User: The target is the Bromo domain-containing protein from Cajanus cajan: MDRCKKLECWVILKRLMVGRDGWALKQPLVDDKSRSSNKEKISLENIESNLKKLKYSKVDEFANDMRLVFSYALQYPSWSEVHKTARRIKDTFELS
The starting antibody Fv, numbered sequentially along each chain, is: VH: QVQLVQSGAEVKKPGESVKVSCKASGYTFYNYYIHWVRQAPGQGLEWMGWIFLYNGKTQYNEKFKGRVTITADKSTSTAYMELSSLRSEDTAVYYCARVHGRDVYWGQGTTVTVSS VL: DIQMTQSPSSLSASVGDRVTITCKASQNIEEWVAWYQQKPGKAPKLLISSATYLHSGVPSRFSGSGSGTDFTLTISSLQPEDFATYFCQQDYSTPLTFGQGTKVEIK

Expert: All structures and binding effects here are computed predictions, not measurements.

User: The first round changes heavy-chain asparagine 31 to phenylalanine and lysine 57 to tyrosine. Asn31 hydrogen-bonds with target Gln27, Pro28 and Tyr76; Lys57 grazes target Glu81. What happens?

Expert: Predicted affinity decreases sharply, and no reliable complex emerges. A ring may crowd position 31, though either replacement could be responsible. The starting design remains the template.

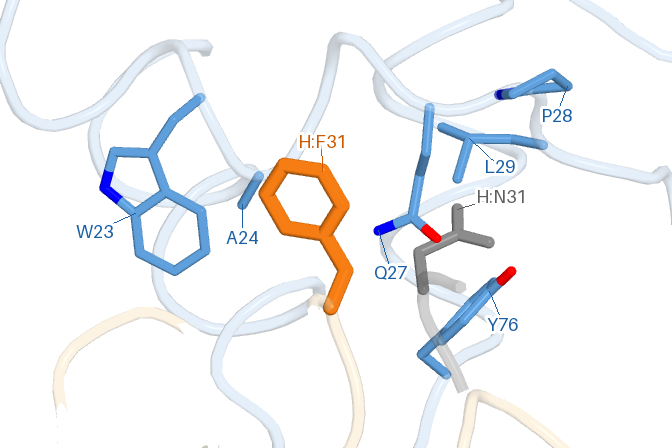
Heavy-chain asparagine 31 (gray) to phenylalanine (orange), near target Gln27, Pro28 and Tyr76 (blue). Here and below, any dashes link polar atoms that lie close in one sampled model; a bond that most other predictions lack is treated as absent in the text.

User: What about heavy-chain tyrosine 33 to glutamine and glycine 101 to leucine? Tyr33 lies against target Tyr76, Trp79 and Ser80 and hydrogen-bonds to Glu81's backbone. Gly101 skims target Gln75, Tyr76 and Pro77.

Expert: There is a large decrease in predicted affinity, with no dependable pose. Glutamine probably cannot match the ring's broad packing, and leucine may lack room.

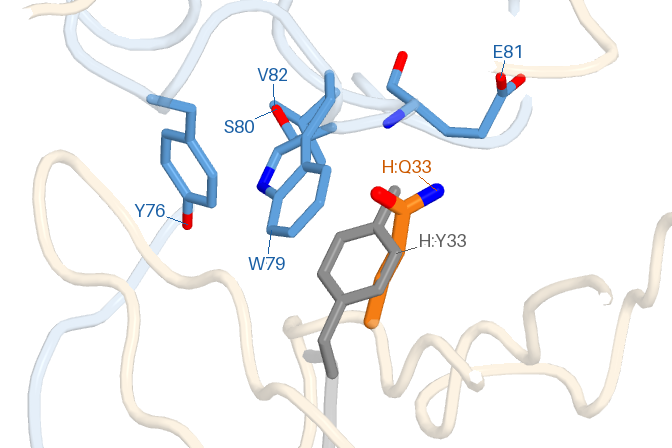
Heavy-chain tyrosine 33 to glutamine, near target Tyr76, Trp79 and Glu81.

User: And light-chain aspartate 91 to glutamate with serine 93 to aspartate? Asp91 contacts target Pro77, Ser78 and Trp79, while Ser93 brushes Trp79.

Expert: Predicted affinity holds steady, so the template stays. Glu91 still meets target Pro77 and bonds backbone to backbone with Ser78 and Trp79; Asp93 remains peripheral. Backbone bonds may explain the tolerance.

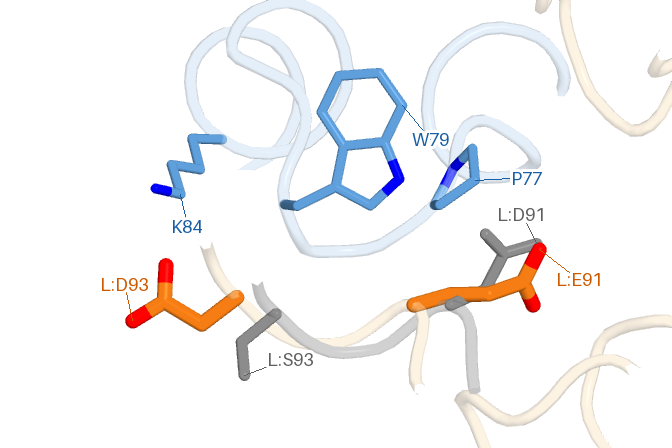
Light-chain aspartate 91 to glutamate and serine 93 to aspartate, near target Pro77, Trp79 and Lys84.

User: Next come heavy-chain histidine 100 to tyrosine and glycine 101 to isoleucine. His100 hydrogen-bonds to target Pro28 and Tyr76 and touches Leu29 and Val30, beside the lightly engaged Gly101.

Expert: Predicted affinity decreases steeply, leaving the binding mode uncertain. Enlarging both neighbors may overfill this spot and disrupt histidine's bonds.

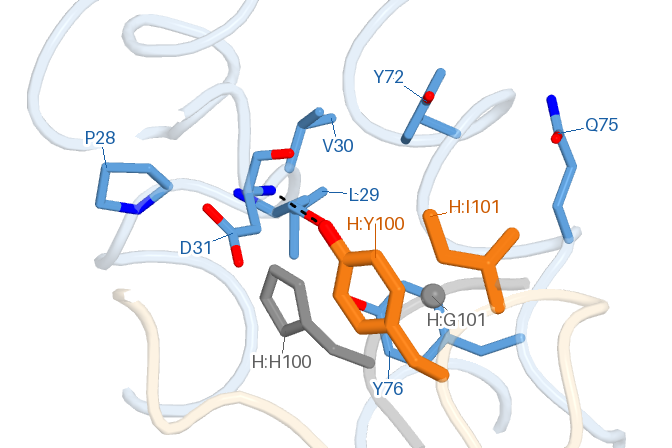
Heavy-chain histidine 100 to tyrosine and glycine 101 to isoleucine, near target Pro28, Gln75 and Tyr76.

User: How about heavy-chain tryptophan 50 to isoleucine and tyrosine 105 to asparagine, plus light-chain aspartate 91 to tryptophan? Trp50 and Asp91 both meet target Trp79; Tyr105 skims target Asp31 and Lys33.

Expert: The trio greatly decreases predicted affinity and yields no convincing pose. Reshaping both sides of target Trp79's seat is one plausible cause.

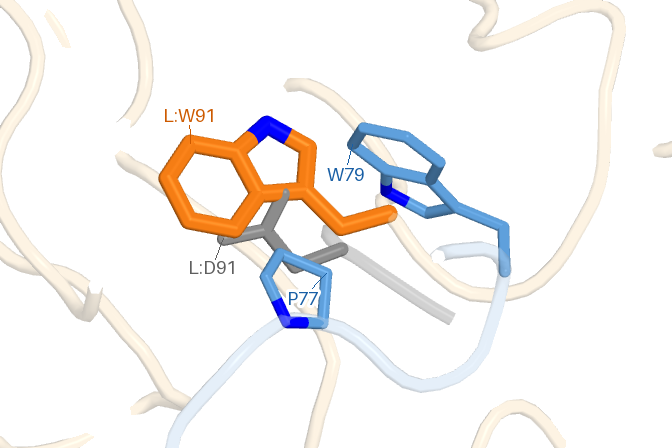
Light-chain aspartate 91 to tryptophan, near target Pro77 and Trp79.

User: Suppose we change heavy-chain asparagine 31 to valine and arginine 102 to tyrosine. Asn31 bonds with target Gln27, Pro28 and Tyr76, and Arg102 leans on target Gln75.

Expert: Predicted affinity decreases heavily. Without a trustworthy complex, the effects of losing the amide and the long, charged arginine cannot be separated.

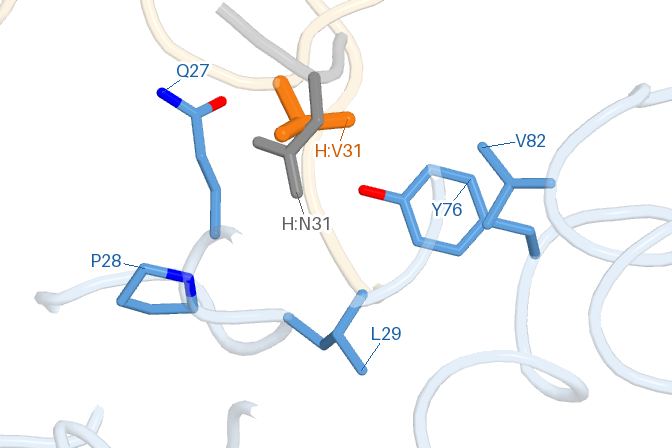
Heavy-chain asparagine 31 to valine, overlaid on the earlier pose near target Pro28 and Tyr76.

User: What of tyrosine 33 to phenylalanine in the heavy chain and tyrosine 92 to phenylalanine in the light chain? Tyr33 bonds to target Glu81's backbone; Tyr92 uses its own backbone to bond with target Ser78 and Trp79.

Expert: Predicted affinity decreases, and the pose becomes unreliable. Both lose only a hydroxyl. Tyr33's is the likelier to matter, since phenylalanine could preserve position 92's backbone bonds.

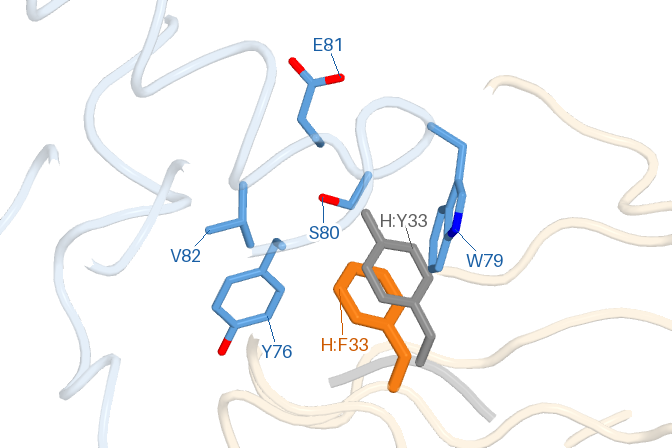
Heavy-chain tyrosine 33 to phenylalanine, near target Trp79, Glu81 and Val82.

User: Now take heavy-chain phenylalanine 52 to leucine and tyrosine 54 to aspartate. Both rings rest on target Trp23, and Phe52 also reaches Val82.

Expert: A severe decrease in predicted affinity follows, with no credible pose. Target Trp23 probably prefers aromatic cover to a smaller side chain and a charge.

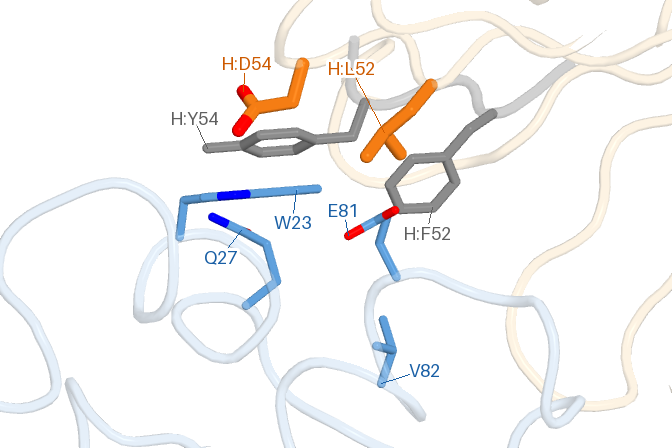
Heavy-chain phenylalanine 52 to leucine and tyrosine 54 to aspartate, near target Trp23 and Val82.

User: What about heavy-chain phenylalanine 29 to serine and glycine 101 to serine, with light-chain serine 93 to aspartate? Phe29 sits against target Pro28; the others lightly touch target Gln75 through Pro77, and Trp79, respectively.

Expert: Predicted affinity increases, making this the template. Ser101 hydrogen-bonds to target Gln75 and nestles against Tyr76, while Ser29 and Asp93 make only glancing contact. Heavy-chain Lys57 gains a salt bridge to target Glu81. Serine may be small enough to fit at 101, but no replacement earns sole credit.

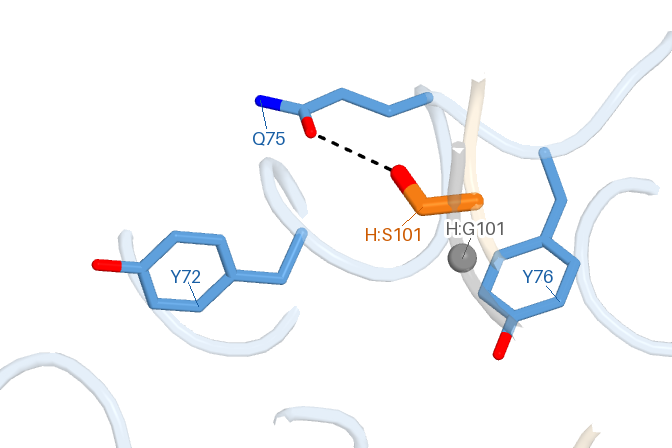
Heavy-chain glycine 101 to serine, near target Gln75 and Tyr76.

User: Consider heavy-chain tyrosine 33 to methionine and tyrosine 54 to valine, with light-chain tryptophan 32 to serine. The tyrosines cover target Trp79 and Trp23, respectively; Trp32 spans target Tyr76, Pro77, Ser78 and His83.

Expert: Predicted affinity decreases drastically, and no pose is dependable. Removing these rings together likely strips away too much packing surface.

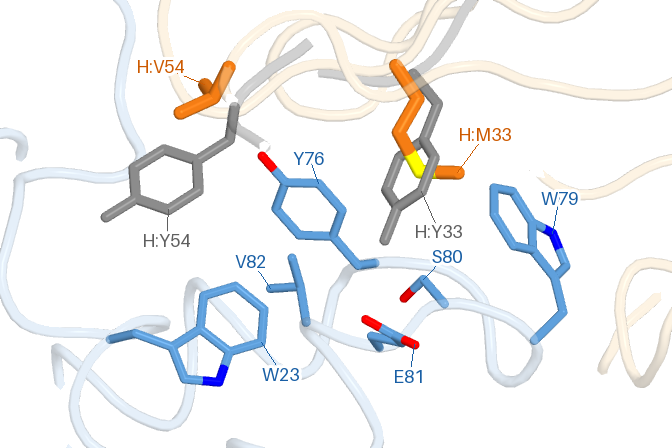
Heavy-chain tyrosine 33 to methionine and tyrosine 54 to valine, overlaid on the earlier pose near target Trp23 and Trp79.

User: And heavy-chain asparagine 31 to isoleucine with tryptophan 50 to leucine? Asn31 now contacts target Pro28, Leu29 and Tyr76; Trp50 presses on target Trp79.

Expert: This pair increases predicted affinity and becomes the template. Ile31 keeps the target Leu29 contact and its backbone bond to Tyr76, and Leu50 still meets Trp79. Heavy-chain Tyr33 adds a bond to target Val82's backbone, though Lys57's salt bridge disappears. Isoleucine may suit the nonpolar Leu29.

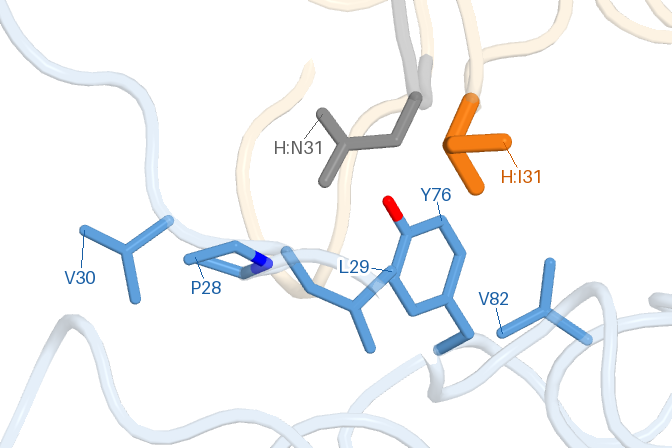
Heavy-chain asparagine 31 to isoleucine, near target Leu29 and Tyr76.

User: Then there is heavy-chain isoleucine 31 to valine with serine 101 to proline. Ile31 touches target Leu29 and Tyr76, and Ser101 engages target Gln75 and Tyr76.

Expert: Predicted affinity decreases sharply, without a reliable complex. Proline may distort the loop, and valine may be too short.

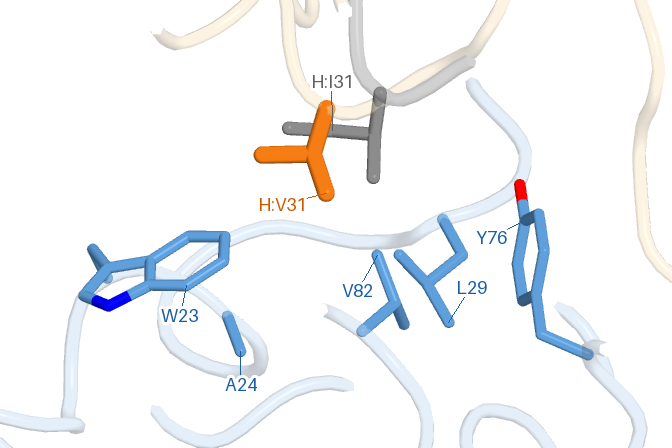
Heavy-chain isoleucine 31 to valine, near target Leu29 and Tyr76.

User: How do heavy-chain threonine 28 to serine and phenylalanine 52 to histidine fare? Thr28 brushes target Asp31 and Asp32; Phe52 bridges target Trp23 and Val82.

Expert: They decrease predicted affinity. Ser28 gains a hydrogen bond to target Asp32, but His52 keeps only Trp23. Losing nonpolar contact with Val82 may outweigh the new bond.

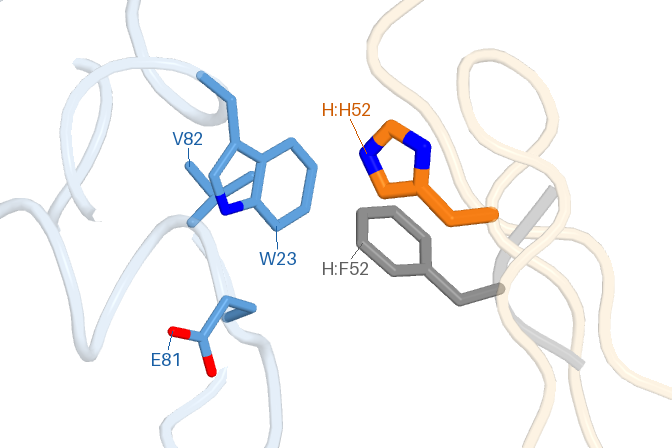
Heavy-chain phenylalanine 52 to histidine, near target Trp23 and Val82.

User: What about heavy-chain tyrosine 54 to histidine and histidine 100 to glutamate? Tyr54 lies on target Trp23; His100 now hydrogen-bonds to target Leu29's backbone and Tyr76.

Expert: Predicted affinity decreases. His54 still meets target Trp23, but Glu100 loses both bonds and puts a negative charge near target Asp31, which probably hurts.

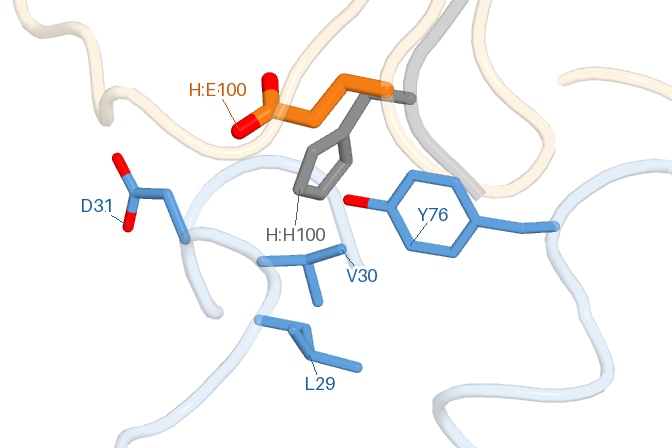
Heavy-chain histidine 100 to glutamate, near target Leu29, Asp31 and Tyr76.

User: And heavy-chain glycine 26 to serine with serine 101 to glycine? Gly26 skims target Asp31 and Lys33, while Ser101 bonds to target Gln75.

Expert: Predicted affinity is essentially unchanged, and the template stands. Ser26 makes no lasting contact and Gly101 loses the bond, suggesting that smallness matters more at 101 than the hydroxyl.

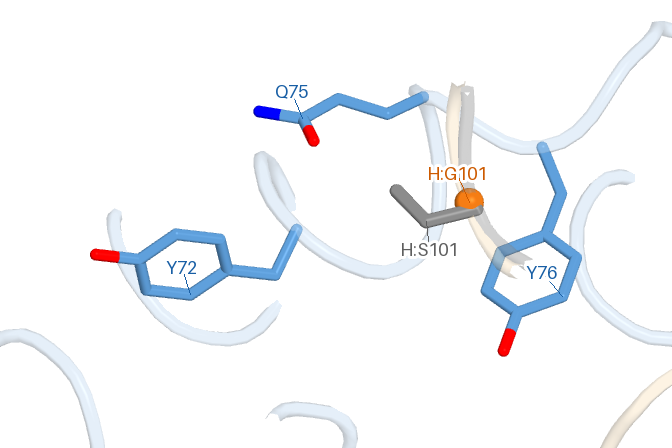
Heavy-chain serine 101 to glycine, near target Gln75 and Tyr76.

User: Take heavy-chain tyrosine 30 to lysine and light-chain aspartate 91 to glutamine. Tyr30 now has no stable contact; Asp91 engages target Pro77, Ser78 and Trp79.

Expert: An increase in predicted affinity makes this the template. Lys30 has no stable contact either, and Gln91 keeps target Pro77 and Ser78 but releases Trp79. Heavy-chain Arg98 regains a salt bridge to target Asp31, which His100 also touches. Both replacements make the binder more positive, perhaps suiting the nearby acidic residues.

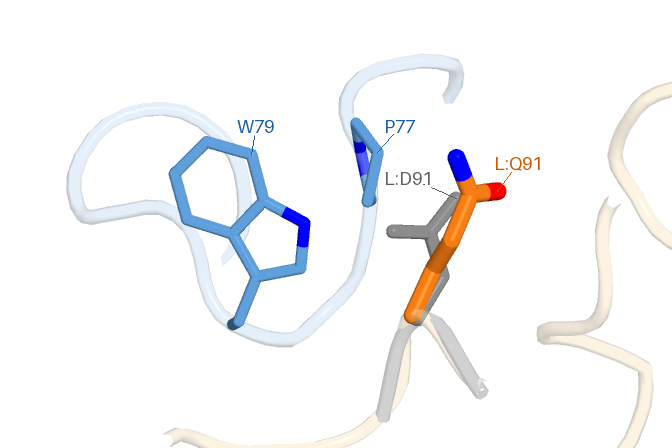
Light-chain aspartate 91 to glutamine, near target Pro77 and Trp79.

User: What of heavy-chain tyrosine 32 to alanine, leucine 50 to tryptophan and tyrosine 54 to phenylalanine? Tyr32 lacks persistent contact, Leu50 meets target Trp79, and Tyr54 meets target Trp23.

Expert: Predicted affinity stays about level, so the template is kept. Trp50 and Phe54 retain those partners, while gains and losses elsewhere may cancel. Position 54's hydroxyl looks dispensable.

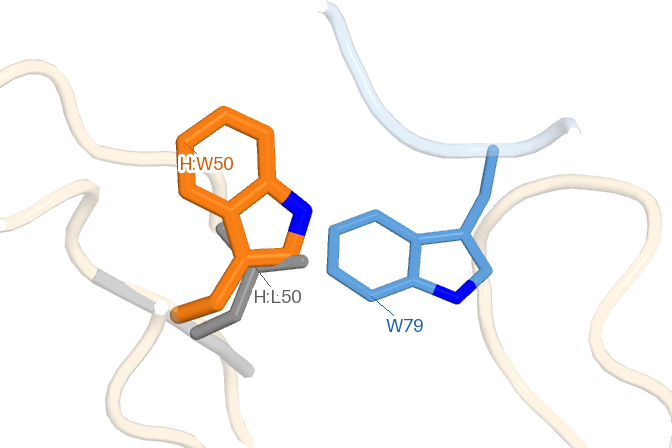
Heavy-chain leucine 50 to tryptophan, near target Trp79.

User: How about heavy-chain serine 29 to leucine and arginine 102 to tyrosine, with light-chain glutamine 91 to valine? These touch target Asp31, Gln75, and Pro77 and Ser78, respectively.

Expert: Predicted affinity decreases greatly, with no convincing pose. Tyr102 has now accompanied both this decrease and an earlier one, so it is suspect, though never isolated.

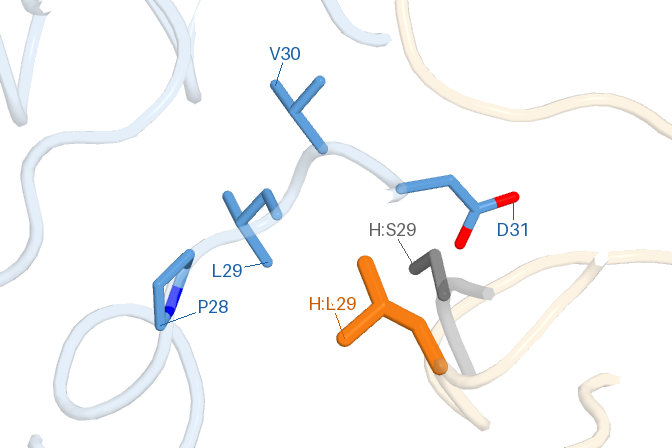
Heavy-chain serine 29 to leucine, near target Pro28 and Asp31.

User: Which design is best overall, and what does this target want?

Expert: The best carries heavy-chain Ser29, Lys30, Ile31, Leu50 and Ser101, and light-chain Gln91 and Asp93. Its predicted affinity is far above the start's, with a confidently modelled interface: VH: QVQLVQSGAEVKKPGESVKVSCKASGYTSKIYYIHWVRQAPGQGLEWMGLIFLYNGKTQYNEKFKGRVTITADKSTSTAYMELSSLRSEDTAVYYCARVHSRDVYWGQGTTVTVSS VL: DIQMTQSPSSLSASVGDRVTITCKASQNIEEWVAWYQQKPGKAPKLLISSATYLHSGVPSRFSGSGSGTDFTLTISSLQPEDFATYFCQQQYDTPLTFGQGTKVEIK

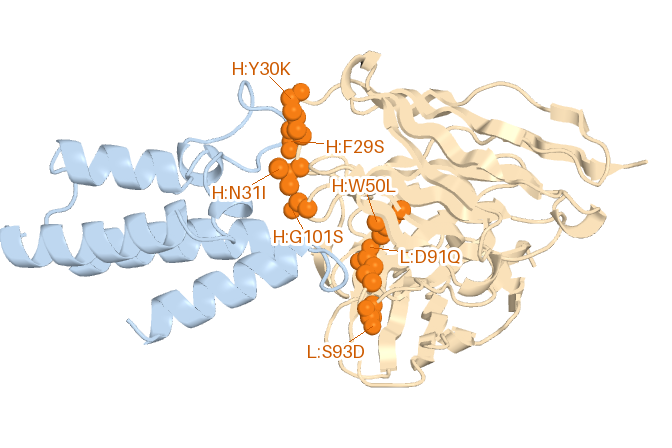
The final complex, with the target pale blue, the binder pale orange and changed side chains as orange spheres.

The predictions favor enclosing the target's Tyr76 to Val82 stretch with heavy-chain Tyr33, hydroxyl included, and light-chain Trp32. Target Trp79 accepts leucine or tryptophan at heavy-chain 50, while light-chain Gln91 and Tyr92 supply backbone bonds alongside. Target Trp23 favors aromatic rings at heavy-chain 52 and 54, and target Leu29 suits isoleucine at heavy-chain 31. Around target Asp31, Gln75 and Tyr76, the favored heavy-chain residues are Arg98, His100, serine or glycine at 101, and Arg102.

The predictions disfavor stripping those rings, placing bulk or proline at heavy-chain 101, and adding negative charge near target Asp31. Because replacements always came in groups, these preferences remain inferences.